Designing a minibinder against a Chloroflexota acyl carrier protein

The target, an acyl carrier protein from Chloroflexota: MPFEEFKHIIAEELQVEEGKVVREASFIDDLLADSIQLVELMLRLEEMGIGIPIETAWEVETVGDAYRLYKEHAILKA

The starting binder, a minibinder of 87 residues: SSPRERRMRILAYLSRSLRKMLEMYEAAGSKDSKIRARMVRELLEVIERYSEDPKRIRREVAALHREYEPYMTGALEFVVSVLLKLQ

Modelled complex:
């Protein structure tokens, strides 16, 4: 999916303004996500067929990091 | 969705993730990996037994977190943090 769609999903699940969801934004420090919100985001992505394992995802700091891993994981599953 | 449905979806996701971690730790075979595998098995049991009792889950997970503190990984810390906040 394109980044704008990915950005919309993040903004919806984290209940933050879409304008704050830029590639450089930290999930914890900038978007102020807690662990429940993050697991719900991971679950939604998994339901869309693009699940990233927790042992890989916990290293993700920024939205851009997450999008890069999503693209890598989606390509490997295709 | 209802609070119960939300909890069940989260617990199912965590269970799938924990089962993958268990496979990884068992395959690694190190002393630390065997201890982490034991913690993962106990976390899976807590989820299975107490899925309808989130307060009990939080209590049991807090005890496991204290017991296994020297062996925590970032992934295990994340799973524990979700379970400790789960309603």
């Amino acid at each position: 999916m394109p980044f704008e769609e990915f950005k919309h999903i993040i903004a919806e699940e984290l209940q933050v303004e879409e304008g704050k969801v830029v590639r450089e934004a930290s999930f914890i420090d900038d978007l102020l996500a807690d662990s429940i919100q993050l697991v719900e985001l991971m679950l939604r992505l998994e339901e869309m067929g693009i699940g990233i394992p927790i042992e890989t995802a916990w290293e993700v700091e920024t939205v851009g990091d997450a999008y890069r891993l999503y693209k890598e994981h989606a390509i490997l599953k295709a | 969705s209802s609070p119960r449905e939300r909890r069940m979806r989260i617990l199912a996701y965590l269970s799938r993730s924990l089962r993958k971690m268990l496979e990884m730790y068992e395959a690694a075979g190190s002393k630390d990996s065997k201890i982490r595998a034991r913690m993962v098995r106990e976390l899976l049991e807590v989820i299975e037994r107490y899925s309808e009792d989130p307060k009990r889950i939080r209590r049991e997970v807090a005890a496991l977190h204290r017991e296994y503190e020297p062996y925590m990984t970032g992934a295990l810390e994340f799973v524990v943090s979700v379970l400790l906040k789960l309603q």

The site on the target is mostly helical. S35 and the nonpolar I36, L38, V39, M42 and L43 lie alongside the acidic E40, E46 and E47, and a loop containing I52 and P53 leads to I54, E55 and W58. The binder faces this surface with helices 1 and 4. Below, residues numbered 34 to 58 are always the target's, while 6 to 24 (helix 1), 74 to 85 (helix 4) and 86 (a loop) are the binder's.

Every structure and binding verdict here comes from computation rather than experiment. Each design is compared with the parent sequence, meaning the best one so far, and its substitutions carry forward only if it becomes the new parent.

Is binding to the target diminished in the R16->Y + G74->W design? Yes, predicted binding is greatly diminished. In the parent, R16 forms a salt bridge with the target's E46, and G74 grazes W58. Tyrosine cannot supply that charge, and tryptophan may be too large for a glycine's space. The design yields no reliable model of the complex, however, so both explanations are conjecture.

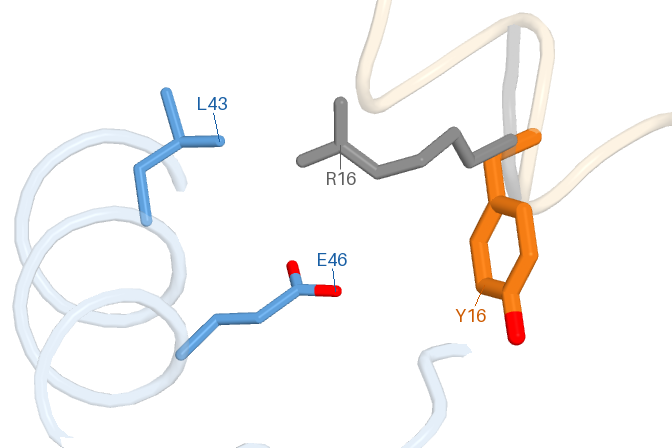
R16->Y beside the target's L43 and E46, with the old side chain in gray, the new in orange and target residues in blue. Only one of the repeated predictions is pictured each time, with dashes for its possible hydrogen bonds; the discussion ignores those that don't recur across predictions.

What is the call on I10->M + S17->D: keep, cut or indifferent? Cut; modelled binding worsens sharply. Methionine retains I10's packing against the target's V39 but trades E40 for I36. Aspartate stays against I54 and hydrogen-bonds to its backbone, while Y13 gains a bond to the backbone of I52. Negative charge near an acidic surface may cost more than these bonds return, though methionine could share the blame.

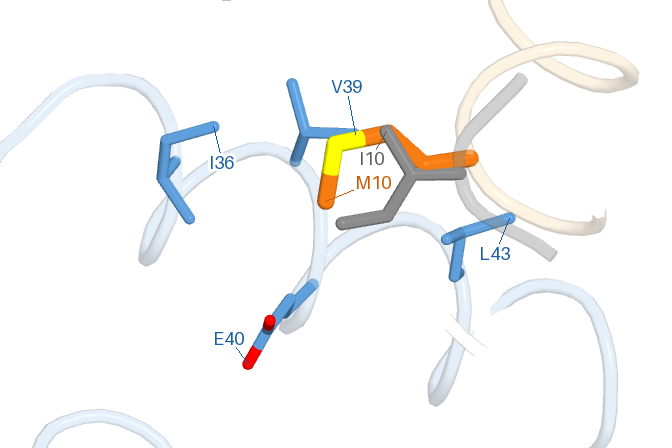
I10->M with the target's I36, V39, E40 and L43.

Where does S81->D + L86->I land relative to the parent sequence? On par, by prediction. D81 turns a glancing contact with the target's S35 into a hydrogen bond, and I10 picks up I36. Isoleucine at 86, like leucine, only brushes I36. The added contacts bring no clear net benefit, and the parent stays.

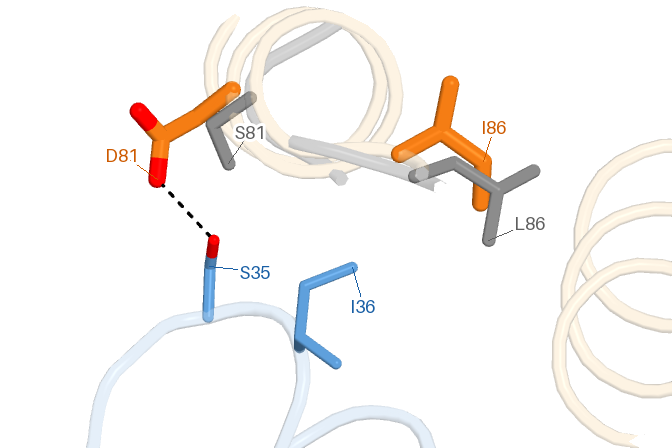
S81->D + L86->I near the target's S35 and I36.

Does R6->Y + R9->K improve complementarity at the interface? No, predicted binding worsens. Y6 still lies against the target's E40, but a hydrogen bond replaces the salt bridge. K9 preserves the bridge to E47 while losing arginine's packing on L43. Either the lost charge pair or the lost nonpolar contact could account for the decline.

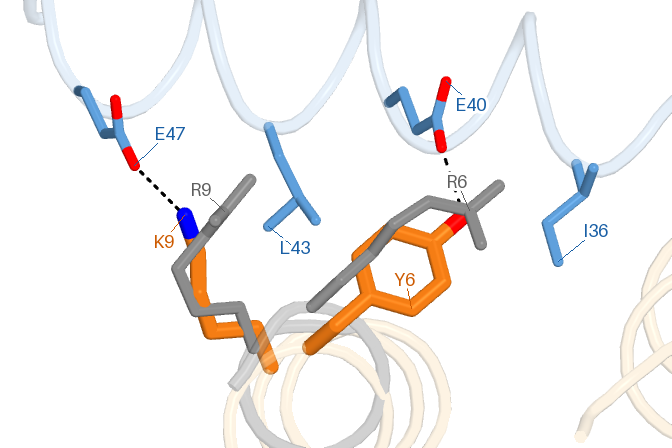
R6->Y + R9->K with the target's I36, E40, L43 and E47.

Imagine a binder that differs from the parent only by R6->L + F78->Y. How would its affinity compare? It is predicted to be much lower. Leucine touches the target's E40 without pairing with its charge. F78 normally nestles among S35, L38, V39, M42 and I54, and tyrosine loses M42, perhaps because its hydroxyl suits this largely nonpolar patch poorly. New contacts from Y13 to the I52 backbone and from V79 to I54 do not compensate.

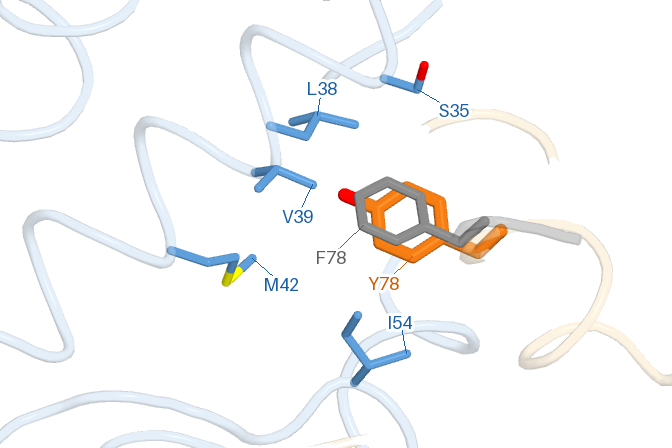
F78->Y among the target's S35, L38, V39, M42 and I54.

Is binding diminished with F78->Y + L86->A? Yes, computed binding falls steeply. This time Y78 leaves the target's S35, L38, V39 and M42 to rest against I54 and W58. V82 loses S35, while V79 gains I54. Position 86 remains only marginally in touch with I36, so the displaced ring is the likelier cause, although tyrosine is not tested alone.

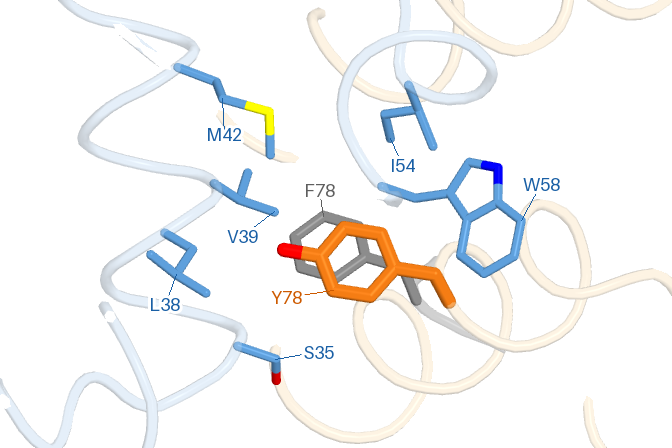
F78->Y with the target's S35, L38, V39, M42, I54 and W58.

Keep, cut or indifferent: which fits G74->E + F78->L? Cut; binding is expected to worsen. E74 makes fuller contact with the target's W58 than glycine does. Leucine at 78 holds S35 and I54 but gives up L38, V39 and M42, and I10 loses V39 too. Being nonpolar seems insufficient here without the reach of the phenyl ring.

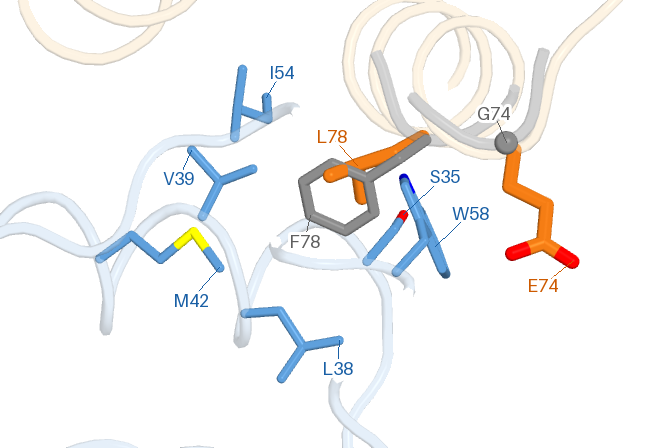
G74->E + F78->L against the target's L38, V39, M42, I54 and W58.

Where does Y13->H + R16->K stand against the parent? Far below it in predicted binding. Y13 spreads across the target's V39, M42, L43, E46 and I54. The smaller histidine hydrogen-bonds to E46 but no longer covers V39 or M42. K16, although still positive, scarcely reaches E46, so the design probably pays for both thinner packing and a missing salt bridge.

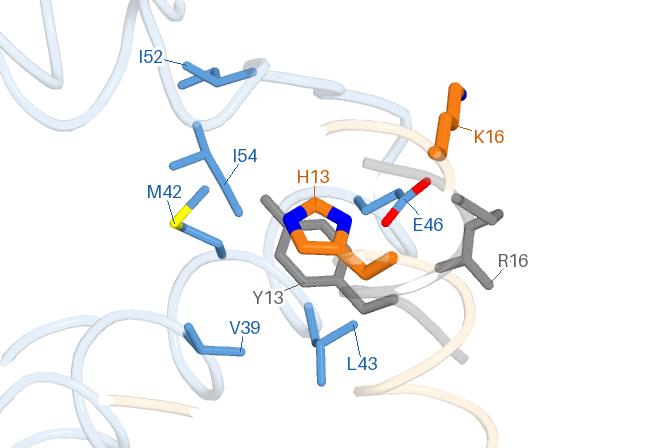
Y13->H + R16->K with the target's V39, M42, L43, E46 and I54.

Does Y13->M + K85->Q improve the fit to the target? No, modelled binding is much worse. M13 retains the target's M42, L43 and I54 but loses V39 and E46. Q85 stays on I36 and adds a hydrogen bond to S35, while K20 gains E55 and A75 gains W58. These peripheral additions apparently cannot replace a broad aromatic side chain at 13.

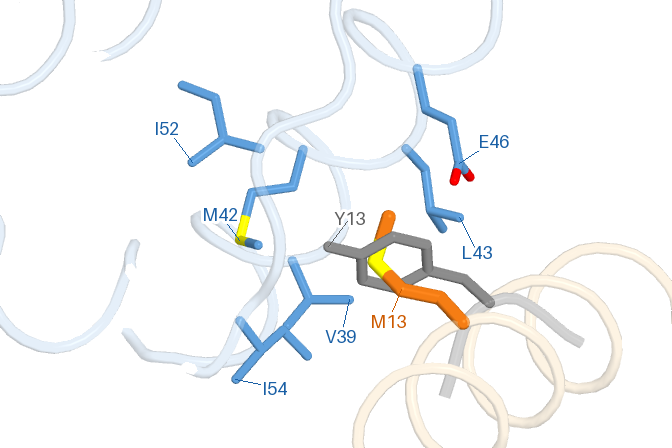
Y13->M facing the target's V39, M42, L43, E46 and I54.

Suppose the only differences from the parent are Y13->Q + L86->R. How would affinity compare? It is expected to be far lower. No dependable bound arrangement emerges, so the new contacts are unknown. Replacing the ring that covers the target's V39, M42 and L43 with a polar amide is a plausible cause, but an effect of arginine at the fringe near I36 cannot be excluded.

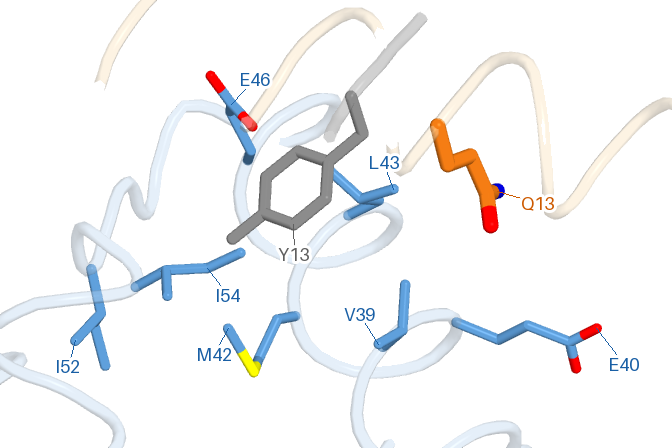
Y13->Q with target residues including V39, M42, L43, E46 and I54.

Is binding diminished in the R6->K + K20->R design? No, it is predicted to be enhanced. K6 preserves both the packing and the salt bridge with the target's E40. Where K20 hardly meets E55, R20 forms a salt bridge with it. Arginine's longer reach and broad charged group probably explain the gain, although the substitutions are not separated. Both carry forward in the new parent sequence.

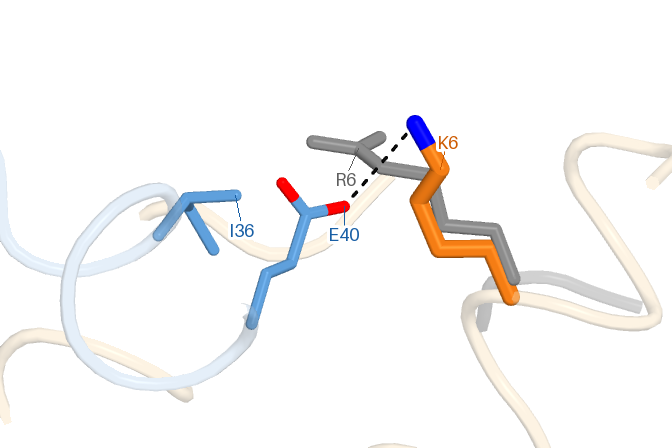
R6->K beside the target's I36 and E40.

What is the call on K6->Y + K85->R: keep, cut or indifferent? Cut; computed binding worsens. Tyrosine again exchanges the salt bridge to the target's E40 for a hydrogen bond. R85 rests on I36 as lysine does, and S81 gains a hydrogen bond to S35. Both designs containing Y6 decline, which suggests that E40 prefers a positive partner.

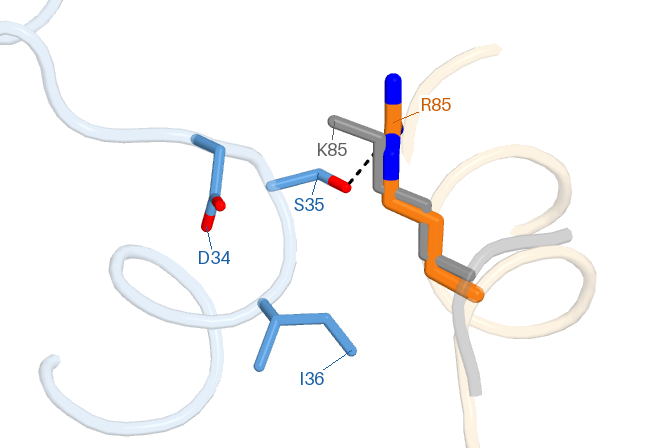
K85->R near the target's D34, S35 and I36.

Where does L14->F + S17->D land relative to the parent? Far below it, by prediction. F14 presses on the target's V39 and I54, which leucine only skims, and D17 again bonds to the I54 backbone. Meanwhile F78 loses I54. The added ring may crowd F78, and aspartate is also suspect, since it appears in another large decline with a different partner substitution.

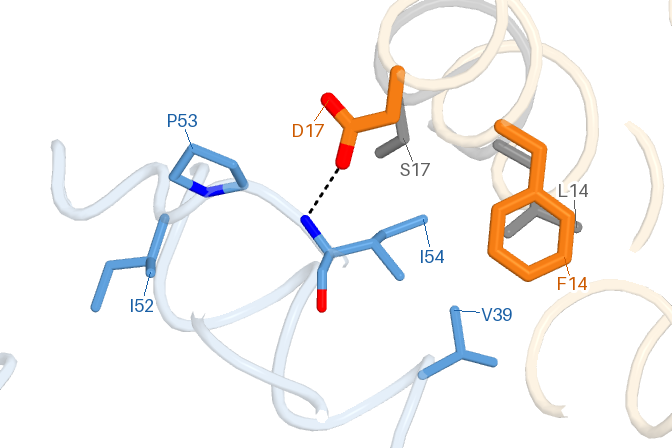
L14->F + S17->D with the target's V39, I52, P53 and I54.

Does Y13->F + S17->P improve complementarity with the target? No, predicted binding drops heavily. F13 retains the nonpolar contacts but, lacking the hydroxyl, loses the target's E46. P17 touches I54 and W58. Elsewhere F78 trades M42 and I54 for W58 and K6 loses its packing on E40, though R20 and S81 add contacts with E55 and S35. Such widespread change suggests that proline distorts helix 1, leaving the hydroxyl's own value uncertain.

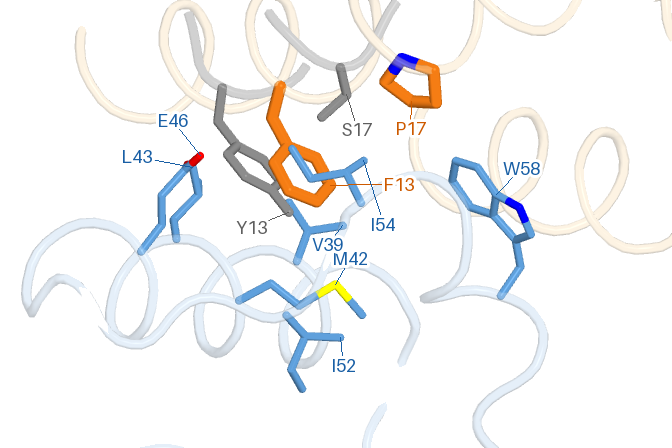
Y13->F + S17->P among the target's V39, M42, L43, E46, I54 and W58.

Picture the parent with just G74->F + V82->L. How would its affinity compare? Modelled affinity is much lower, and the binder cannot be placed on the target with confidence. In the parent, G74 sits at the edge of the target's W58, and V82 fits against S35 and V39. Both substitutions add bulk to helix 4 and might prevent it from seating, but there are no contacts to confirm this.

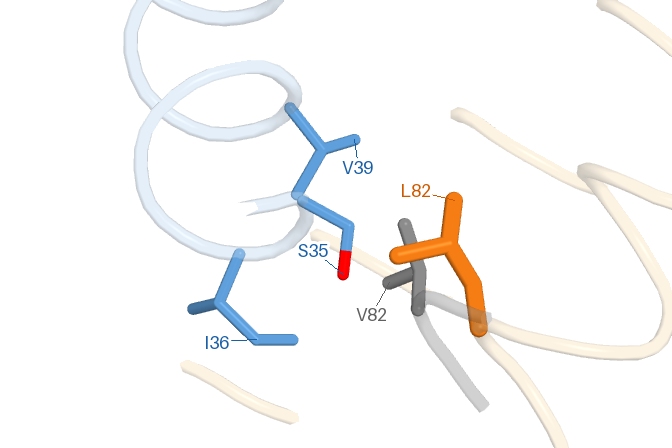
V82->L beside the target's S35, I36 and V39.

Is binding diminished with A75->G + K85->L? No, predicted binding is about the same. A75 lies against the target's W58 in this parent, whereas glycine only grazes I54 and W58. L85 maintains the contact with I36, and S81 gains a hydrogen bond to S35. Position 85 may therefore contribute more through its carbon chain than its charge. The parent is retained.

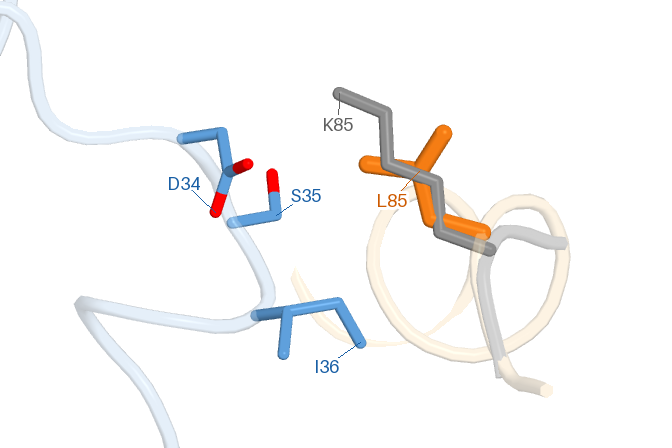
K85->L with the target's D34, S35 and I36.

Keep, cut or indifferent for L14->I + A75->T? Cut; expected binding worsens. I14, like leucine, has little contact with the target's V39 and I54. T75 adds I54 and E55 to its packing and hydrogen-bonds to W58, and I10 gains I36. These contacts do not explain the decline. One possibility is that both new residues, being beta-branched, suit their helices less well.

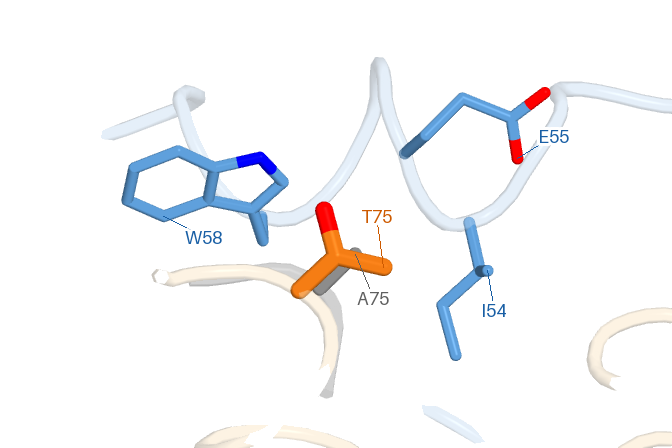
A75->T against the target's I54, E55 and W58.

Where does S17->Q + S81->D land relative to the parent? Above it in predicted binding. Q17 stays against the target's I54 and adds a hydrogen bond to its backbone. D81 bonds to S35, where serine has a backbone hydrogen bond. R20 also gains P53, and A75 gains I54 and E55. Because D81 appears earlier in a neutral design, glutamine is the likelier contributor, perhaps by making aspartate's bond to I54 without the negative charge. Both substitutions enter the parent sequence.

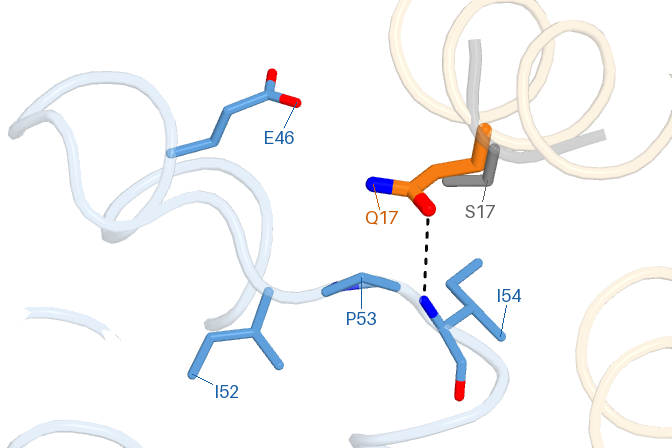
S17->Q with the target's E46, I52, P53 and I54.

Does G74->A + F78->W improve the fit at the interface? No, computed binding is far worse. A74 gains packing on the target's W58. W78 holds L38 and I54 but exchanges S35, V39 and M42 for A57 and W58, and A75 loses I54. The larger ring seems unable to settle where phenylalanine does.

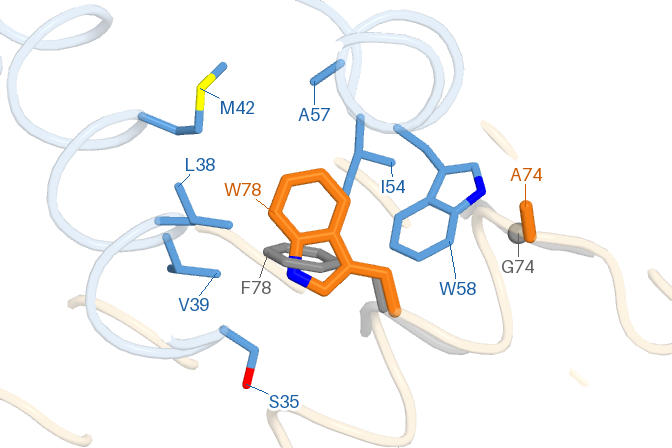
G74->A + F78->W among the target's S35, L38, V39, M42, I54, A57 and W58.

The best design overall carries R6->K + S17->Q + K20->R + S81->D. It is predicted to bind better than the starting binder, and its interface is modelled with confidence.

Its sequence is: SSPREKRMRILAYLSRQLRRMLEMYEAAGSKDSKIRARMVRELLEVIERYSEDPKRIRREVAALHREYEPYMTGALEFVVDVLLKLQ

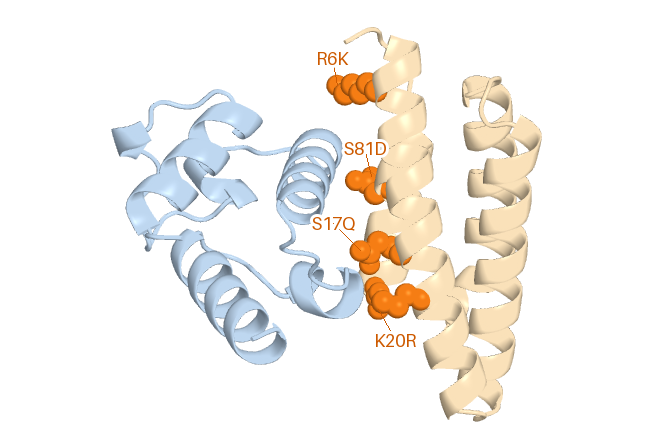
The final complex, with the target in pale blue, the binder in pale orange and side chains changed from the start as orange spheres.

The predictions favor a binder with two aromatic anchors: Y13 across the target's V39, M42, L43 and E46, and F78 among S35, L38, V39, M42 and I54. Every design replacing either fares worse, though always with a second substitution present. The binder's I10 and V82 add nonpolar packing around V39, and position 85 needs a chain that can lie against I36.

Around that core, the predictions favor positive side chains that reach the target's glutamates: K6 to E40, R9 to E47, R16 to E46 and R20 to E55. A neutral glutamine at 17 suits the backbone of I54, and aspartate at 81 is accommodated beside S35.

The modelled outcomes argue against removing the charge at 6 or 16, placing aspartate or proline at 17, and enlarging G74, although each is judged only in pairs. Extra hydrogen bonds or contacts with the target's W58 do not make up for lost coverage of V39 and M42 in any of these designs.